Interviewer: The target is an RNA-binding protein from Lachnospiraceae, possibly a single domain of it.

Its sequence is: MIRWEPGYLAKSKAGHDKGEIFLIIREEGEYVYLMDGKSRTMEKPKKKKKKHLQPISYRNETIAAKLMADETVMNESVRQAIQYQKNTNPKKQEDVR

The starting nanobody, numbered sequentially along the chain, is: DVQLVESGGGLVQPGGSLRLSCAASGRLFSVNYMGWFRQAPGKEREFIGAIRWSTGSTYYAVSEKGRFTISRDNSKNTLYLQMNSLRPEDTAVYYCAAKIKVPYRPKGSQSYYWGQGTLVTVSS

Folding the sequences together gives this model.
């Protein structure tokens, strides 16, 4: 299932940032707003079309909870989530429900 | 505005099950997500899961998968939390919450409604 919800990760497949991994903070029609915890933050997100992104079947649960509550997400937490995805295959249990 | 009324909390034995309900009313067209949180004494509020109100797609915190199920009844505007295999560490006040649609801003504003909470106690 394609996930564009806050807290999910996505990989750019077009443009100058091709190959970079971001965390989704907001879905808005054909677009999403993205963070990387470096140059792209809650205050200065990147806006990209969904068609220019490859969704990743991983959501950081702590960050998702903060986004659901409209709390500020720390840049270090976003960097850690992205690094975790790069270092591991985060698919764990898939028999939910 | 949106009003949320939780019910179904109470005392339950370890290993038991409980279903919480959240009746929603008011300006429901503005709701983007509905969800469940909990807060144990002395701990931070913990996200359990959410449902995208327009589609019914559900999402869960990884730690809660397999025991808790979120569902909705569109005809009653009611959100449910089914809790199975309950443990003493599940003892908490459980909150229903609604996240409304707001325009994105770089310094975002918060528009979120909370129920009053319902206490779940898991004890012998």
């Amino acid at each position: 299932m394609i996930r564009w919800e806050p807290g999910y990760l996505a990989k750019s497949k077009a443009g100058h940032d091709k190959g970079e991994i971001f965390l989704i903070i907001r879905e808005e029609g054909e677009y999403v707003y993205l963070m990387d915890g470096k140059s792209r933050t809650m205050e200065k997100p990147k806006k990209k079309k969904k068609k220019h992104l490859q969704p990743i079947s991983y959501r950081n649960e702590t960050i998702a909870a903060k986004l659901m509550a409209d709390e500020t997400v720390m840049n270090e937490s976003v960097r850690q989530a992205i690094q975790y995805q790069k270092n591991t295959n985060p698919k764990k249990q898939e028999d939910v429900r | 505005d949106v009003q949320l009324v939780e019910s179904g909390g109470g005392l339950v034995q370890p290993g038991g099950s409980l279903r919480l309900s959240c009746a929603a009313s008011g300006r429901l067209f503005s709701v983007n997500y509905m969800g469940w949180f909990r807060q144990a004494p002395g701990k931070e509020r913990e996200f359990i899961g959410a449902i995208r109100w327009s589609t019914g797609s559900t999402y869960y915190a990884v730690s809660e998968k397999g025991r808790f199920t979120i569902s909705r009844d569109n005809s009653k505007n009611t959100l449910y939390l089914q809790m199975n295999s309950l443990r003493p560490e599940d003892t908490a006040v459980y909150y229903c919450a609604a996240k409304i649609k707001v325009p994105y801003r770089p310094k975002g504003s918060q528009s979120y409604y909370w129920g009053q909470g319902t206490l779940v106690t898991v004890s012998s």

Designer: Every structure and outcome here is predicted rather than measured.

Interviewer: What do T to N at position 58 in the binder's CDR2 and Y to R at position 104 in CDR3 do?

Designer: The pair ranks lower than the start, which stays as the template, our best design so far. Binder T58 only grazes target R3, but Y104 rests against target I25, R26, Y33 and P45 and hydrogen-bonds to the M42 backbone. The variant has no reliable pose. Arginine may suit that partly hydrophobic patch poorly, though neither substitution is isolated.

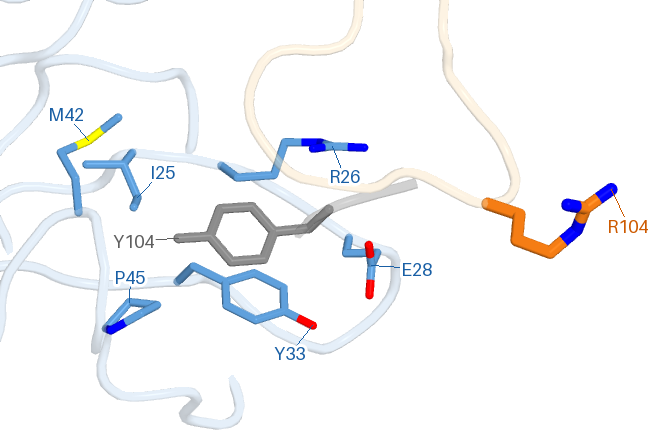
Y to R at position 104, overlaid on the template's pose, with the old side chain gray, the new one orange and target residues including I25, R26 and Y33 blue. These views use one predicted model apiece and draw its polar contacts as dashes; a bond that most other predictions lack is treated as absent in the text.

Interviewer: And T to V at position 58 alone?

Designer: It ranks about the same, so the template stands. Valine keeps threonine's branched shape without the hydroxyl, and the faint contact with target R3 fades. That contact apparently contributes little.

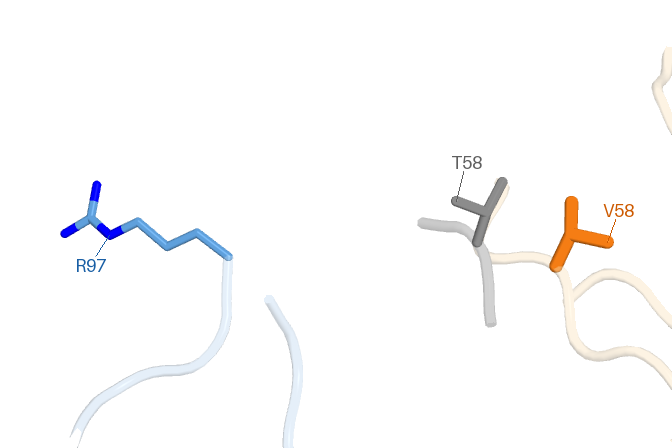
T to V at position 58, with target R97.

Interviewer: What about P to L at position 103 with Y to F at position 112, both in CDR3?

Designer: This step is expected to reduce affinity. In the template, P103 brushes target R26 and Y112 lies against M68 on a target helix. Losing proline's rigidity or tyrosine's hydroxyl could matter, but the variant cannot be placed with confidence, leaving the cause open.

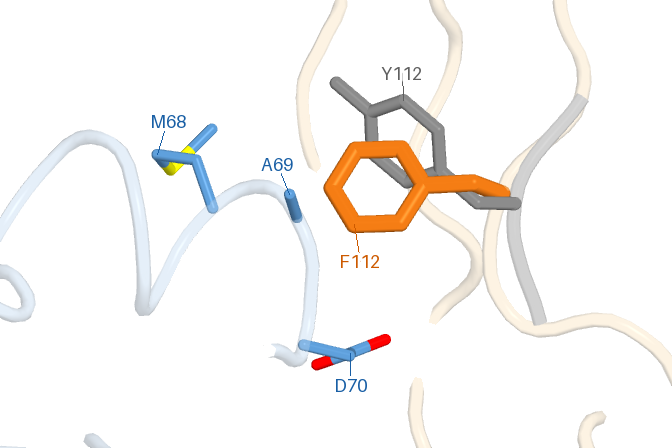
Y to F at position 112, overlaid on the template's pose, with target M68, A69 and D70.

Interviewer: How about Y to K at position 104 and P to Y at position 106?

Designer: That variant ranks lower. The binder gives up the ring lying across target I25, R26, Y33 and P45, along with the proline against target E43, and no dependable pose emerges. A flexible, charged lysine may be a poor replacement for a flat ring, and removing proline may also loosen CDR3.

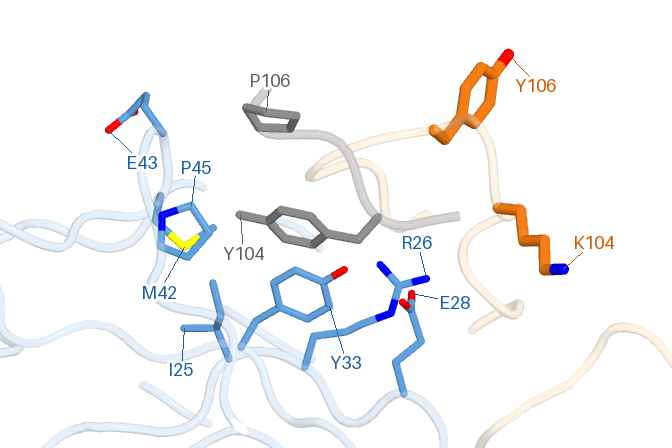
Y to K at position 104 and P to Y at position 106, overlaid on the template's pose, with target Y33, E43 and P45.

Interviewer: In CDR1, what follows from Y to K at position 33?

Designer: It is expected to reduce affinity. The binder's Y33 sits against target M68, and methionine's sulfur-containing side chain generally pairs well with aromatic rings. Lysine probably covers it less well, although the variant's placement is too uncertain to show this.

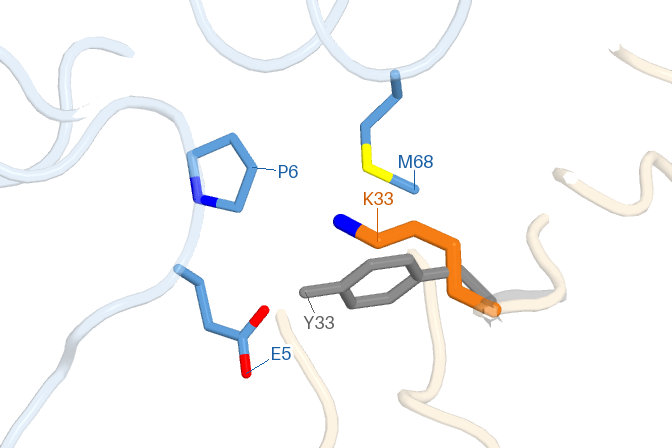
Y to K at position 33, overlaid on the template's pose, with target E5, P6 and M68.

Interviewer: And Y to T at position 33, with V to T at position 102 in CDR3?

Designer: Together they rank lower. Threonine may be too short to reach target M68 as the tyrosine does. Binder V102 hydrogen-bonds to target R26 through its backbone, which threonine could in principle also do, but there is no trustworthy pose to check.

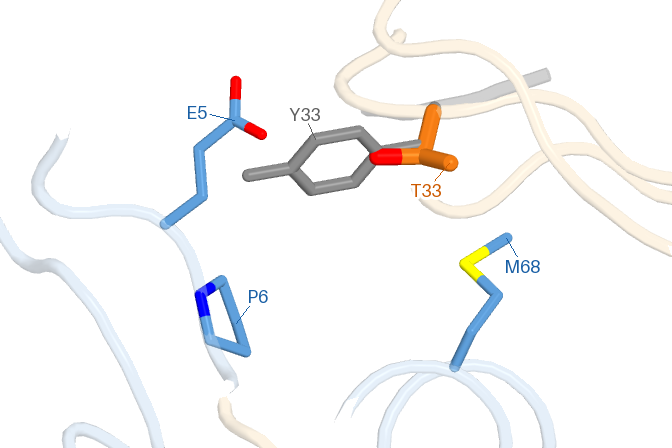
Y to T at position 33, with target E5, P6 and M68.

Interviewer: What does Y to F at position 104 do?

Designer: It ranks far higher and becomes the template. The ring keeps its contacts with target I25, R26, Y33 and P45. The hydroxyl's bond to the target M42 backbone disappears, and the F104 backbone bonds to target E28.

The pose also shifts. Binder F47 meets target A69, binder S57 hydrogen-bonds to target E5, and the binder's T58 backbone bonds to target R59, while binder V62 leaves target E61. The gain may come from this broader reseating as much as from the ring itself.

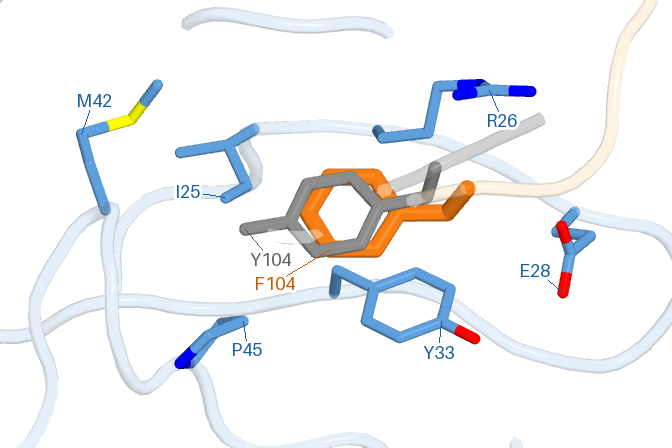
Y to F at position 104, with target I25, R26, E28, Y33, M42 and P45.

Interviewer: In CDR2, how does R to K at position 52 fare?

Designer: Predicted affinity is essentially unchanged, and the template keeps arginine. Binder R52 lies against target E5 and forms salt bridges with E5 and E27. Lysine still touches E5 but bridges only to E27, suggesting that the E5 salt bridge is dispensable.

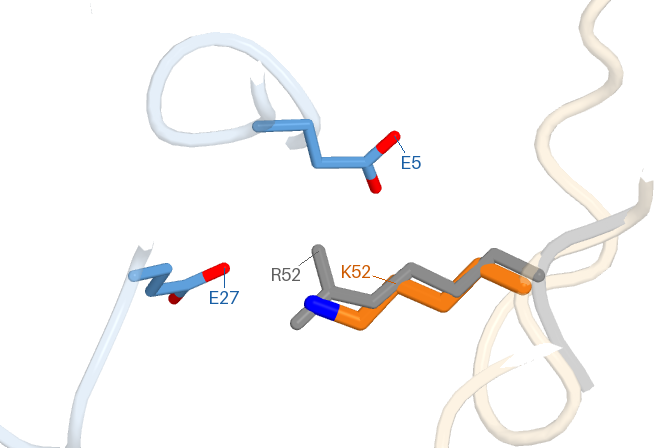
R to K at position 52, with target E5 and E27.

Interviewer: What about V to I at position 31 and N to E at position 32, in CDR1?

Designer: The pair is expected to enhance affinity, and both join the template. Neither original residue touches the target consistently, nor does I31, while E32 just skims target R26 and E27. Glutamate might be drawn toward R26, but the like-charged E27 is also nearby. The contacts do not really explain this gain.

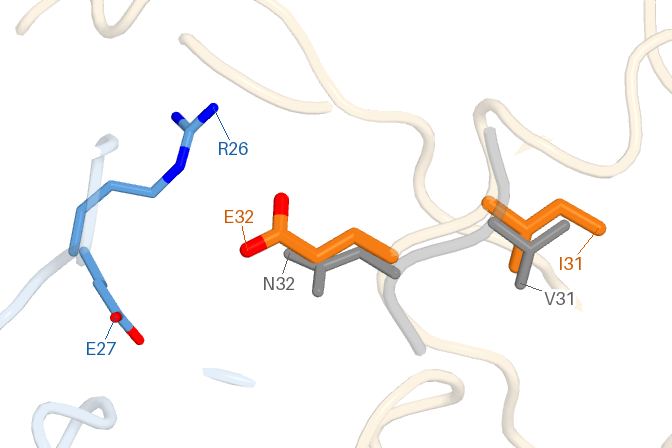
V to I at position 31 and N to E at position 32, with target R26 and E27.

Interviewer: Suppose S to G at position 57 in CDR2 comes with F to Y at position 104?

Designer: That ranks far lower. Glycine loses the hydrogen bonds that binder S57 makes with target E5 and R59. Y104 keeps the ring contacts and the backbone bond to target E28, and regains the bond to target M42. The missing serine bonds are a plausible cost, but the tyrosine may contribute too.

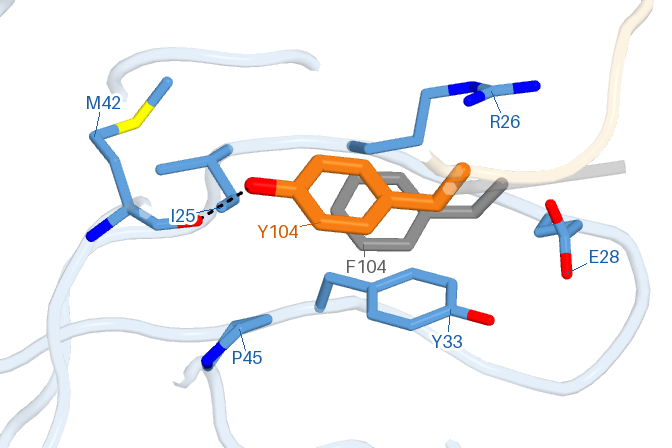
F to Y at position 104, with target E28, Y33 and M42.

Interviewer: And P to N at position 106 on its own?

Designer: It is expected to reduce affinity sharply. The template's P106 nestles against E43 and P45 in a target loop, whereas the variant finds no convincing pose. Proline probably provides both a compact contact surface and a constraint on CDR3 that asparagine lacks.

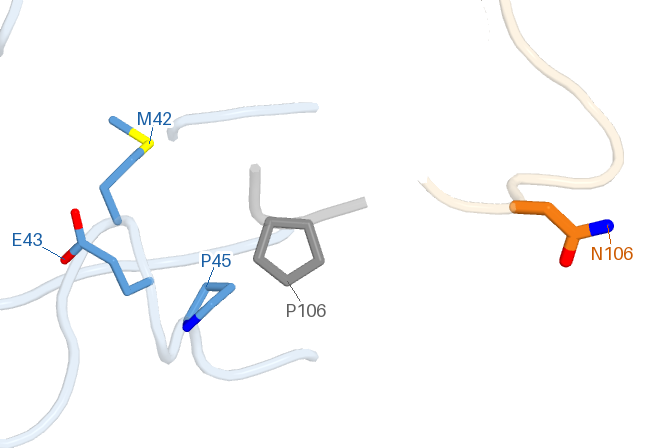
P to N at position 106, overlaid on the template's pose, with target M42, E43 and P45.

Interviewer: Within CDR3, what comes of F to Y at position 104 with Q to R at position 110?

Designer: This step ranks far lower. Y104 keeps the ring contacts but exchanges the bond to target E28 for one to M42. Binder Q110 rests on target R26, while R110 only brushes target D70.

Elsewhere, binder S111 gains hydrogen bonding to target D70, and Y112 meets target A69. CDR2, however, loses R52's packing and S57's bond with target E5, plus T58's backbone bond to target R59. The new contacts apparently fail to compensate.

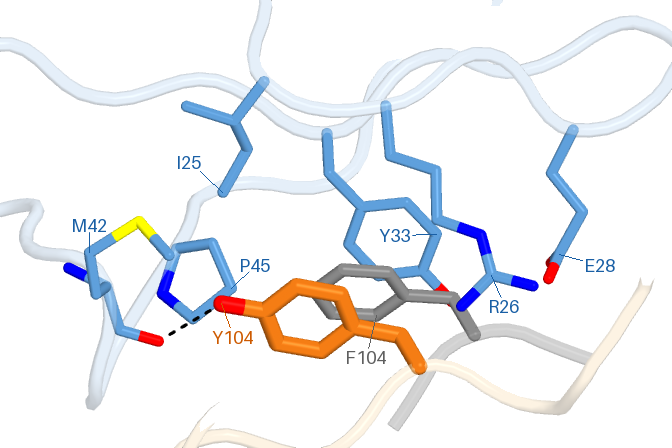
F to Y at position 104, with target R26, E28, M42 and P45.

Interviewer: What about Q to R at position 110 alone?

Designer: It ranks lower than the template. A neutral side chain against target R26 becomes a positive charge beside it, and repulsion may outweigh a new bond from binder K99 to the target M68 backbone. The drop is smaller than in the previous step, suggesting that tyrosine at 104 adds to the cost there.

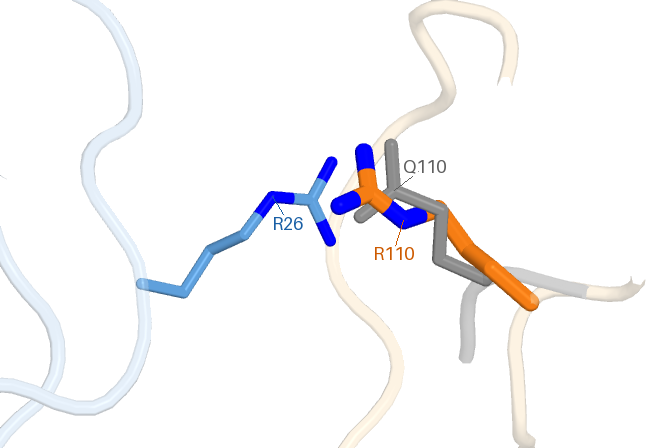
Q to R at position 110, with target R26.

Interviewer: How do S to E at position 57 and S to H at position 111 fare?

Designer: They are expected to reduce affinity greatly. Binder S57 bonds to both acidic E5 and basic R59 on the target, while S111 in CDR3 hardly reaches target D70. A longer, negative glutamate could crowd its site and repel E5. With the pose unresolved, histidine's share is unknown.

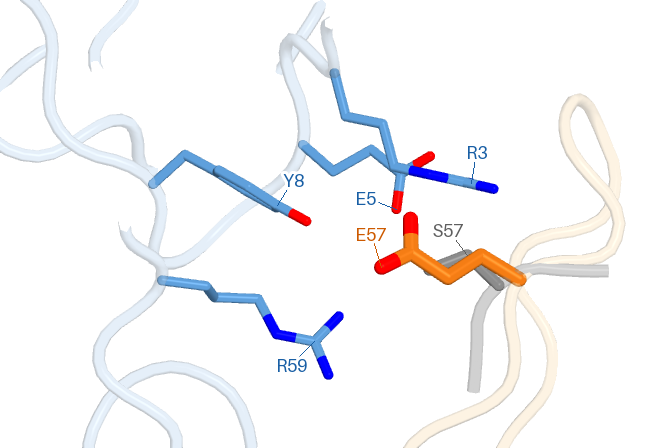
S to E at position 57, overlaid on the template's pose, with target R3, E5, Y8 and R59.

Interviewer: And T to S at position 55 in CDR2, with V to G at position 102?

Designer: The combination ranks lower. Binder T55 hydrogen-bonds to target R3 and E5, but serine merely grazes E5 despite retaining a hydroxyl. G102 preserves the backbone bond to target R26. Both substitutions remove a branched side chain, so extra flexibility in either loop may be responsible.

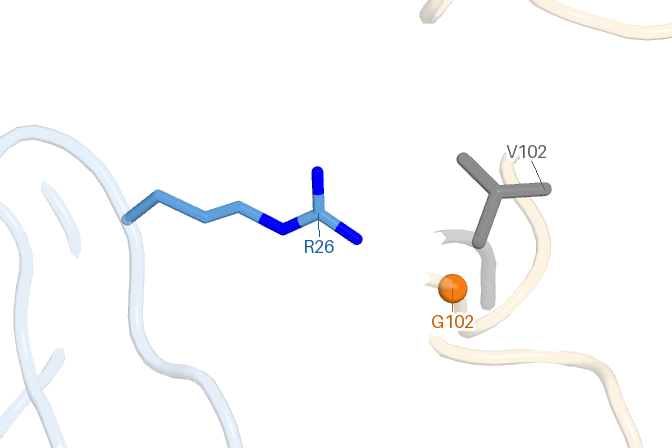
V to G at position 102, with target R26.

Interviewer: What happens with R to S at position 52 and F to Y at position 104?

Designer: This variant ranks higher, and both substitutions enter the template. S52 gives up the salt bridges to target E5 and E27, keeping only a light touch on E5. Y104 holds target R26, Y33 and P45 and the backbone bond to E28, but loses I25.

Those losses do not explain the improvement. Since the other returns to tyrosine accompany drops, removing the bulky arginine may help the binder settle, but no step tests serine alone.

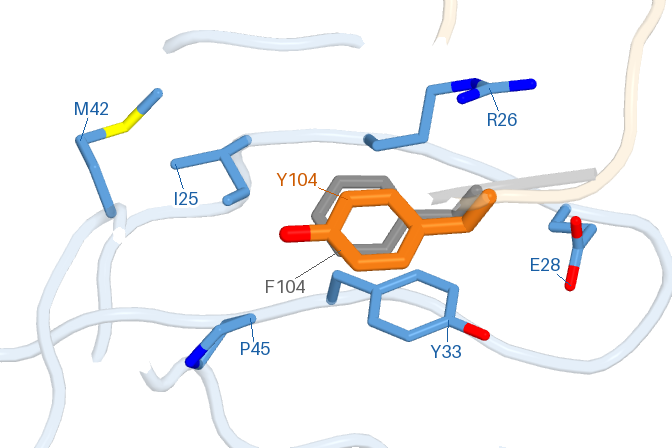
F to Y at position 104, with target I25, R26, E28, Y33 and P45.

Interviewer: What about E to Y at position 32 and T to W at position 55?

Designer: They rank far lower. Y32 gains a bond to the target E27 backbone, while W55 lies against target M1 and E5 in place of threonine's bonds to R3 and E5. Binder S57 switches a bond from target R59 to R3, and Y104 regains target I25. On the target helix, T62 loses binder V62 and M68 loses its packing with binder Y112. Tryptophan's bulk may disturb the fit, though losing E32 could also count.

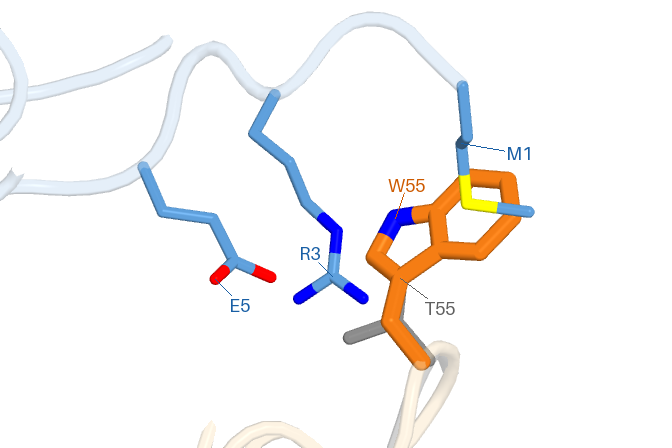
T to W at position 55, with target M1, R3 and E5.

Interviewer: And V to E at position 102 with Q to W at position 110?

Designer: That is expected to reduce affinity substantially. Both template residues engage target R26, V102 through its backbone and Q110 through packing and a hydrogen bond. The variant's binding geometry is uncertain. Glutamate might be repelled by target E27, and tryptophan may not fit where glutamine's slender amide does.

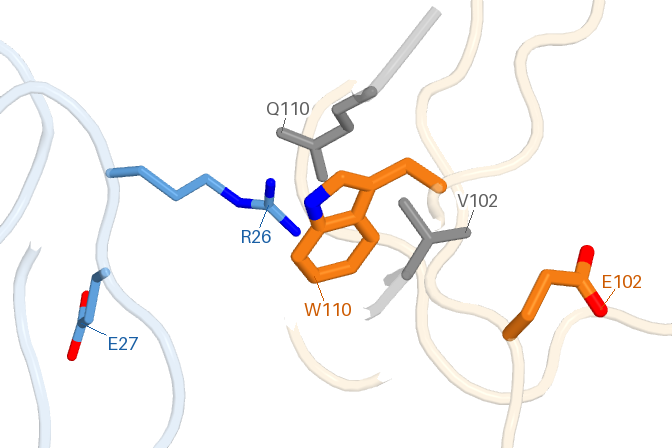
V to E at position 102 and Q to W at position 110, overlaid on the template's pose, with target R26 and E27.

Interviewer: How about Y to I at position 104 and Q to N at position 110?

Designer: The pair ranks lower, leaving the template unchanged. I104 keeps the backbone bond to target E28 but loses the packing against R26, Y33 and P45. The shorter N110 makes no lasting contact with the target. Both positions appear to need reach and shape as well as suitable polarity, though their effects are not separated.

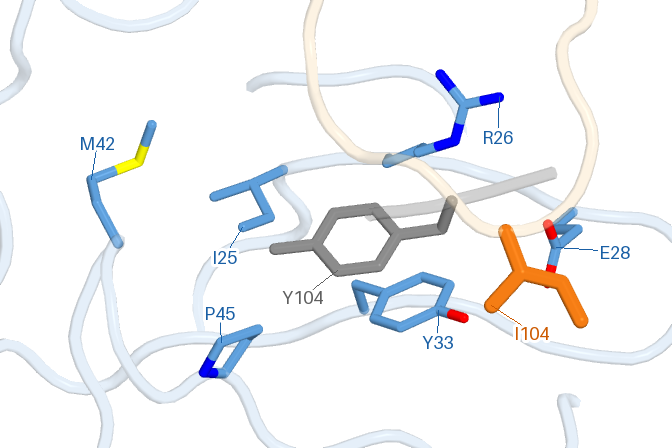
Y to I at position 104, with target R26, E28, Y33 and P45.

Interviewer: Which design ranks highest overall?

Designer: The one carrying V to I at position 31, N to E at position 32 and R to S at position 52, with the starting tyrosine at 104. It ranks far higher than the start, and its interface is predicted with confidence.

Its sequence is: DVQLVESGGGLVQPGGSLRLSCAASGRLFSIEYMGWFRQAPGKEREFIGAISWSTGSTYYAVSEKGRFTISRDNSKNTLYLQMNSLRPEDTAVYYCAAKIKVPYRPKGSQSYYWGQGTLVTVSS

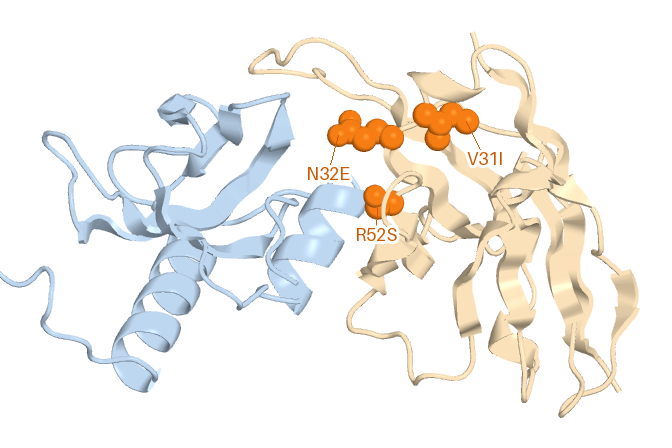
The whole final complex, with the target pale blue, the binder pale orange and the side chains that differ from the start as orange spheres.

Interviewer: What does this target want from a binder?

Designer: In CDR3, the predictions favor an aromatic ring at 104 against target R26, Y33 and P45, with the choice of phenylalanine or tyrosine depending on the rest of the binder. They also favor proline at 106, and valine at 102 and glutamine at 110 to engage target R26.

In CDR2, they favor small hydroxyl side chains, with T55 bonding to target R3 and E5, and S57 to target E5 and R59. Position 52 need not form salt bridges. Isoleucine at 31 and glutamate at 32 are favored as a pair, for unclear reasons.

Around target M68, the preferred model gathers the binder's aromatic Y33, F47, Y59 and Y112, while binder K99 pairs with target D70. Of these, only position 33 is varied alone.

The predictions disfavor lysine at 33, asparagine at 106 and arginine at 110. On the less direct evidence of paired substitutions, they also argue against non-aromatic residues at 104, tryptophan at 55 or 110, and glycine or glutamate at 57 or 102.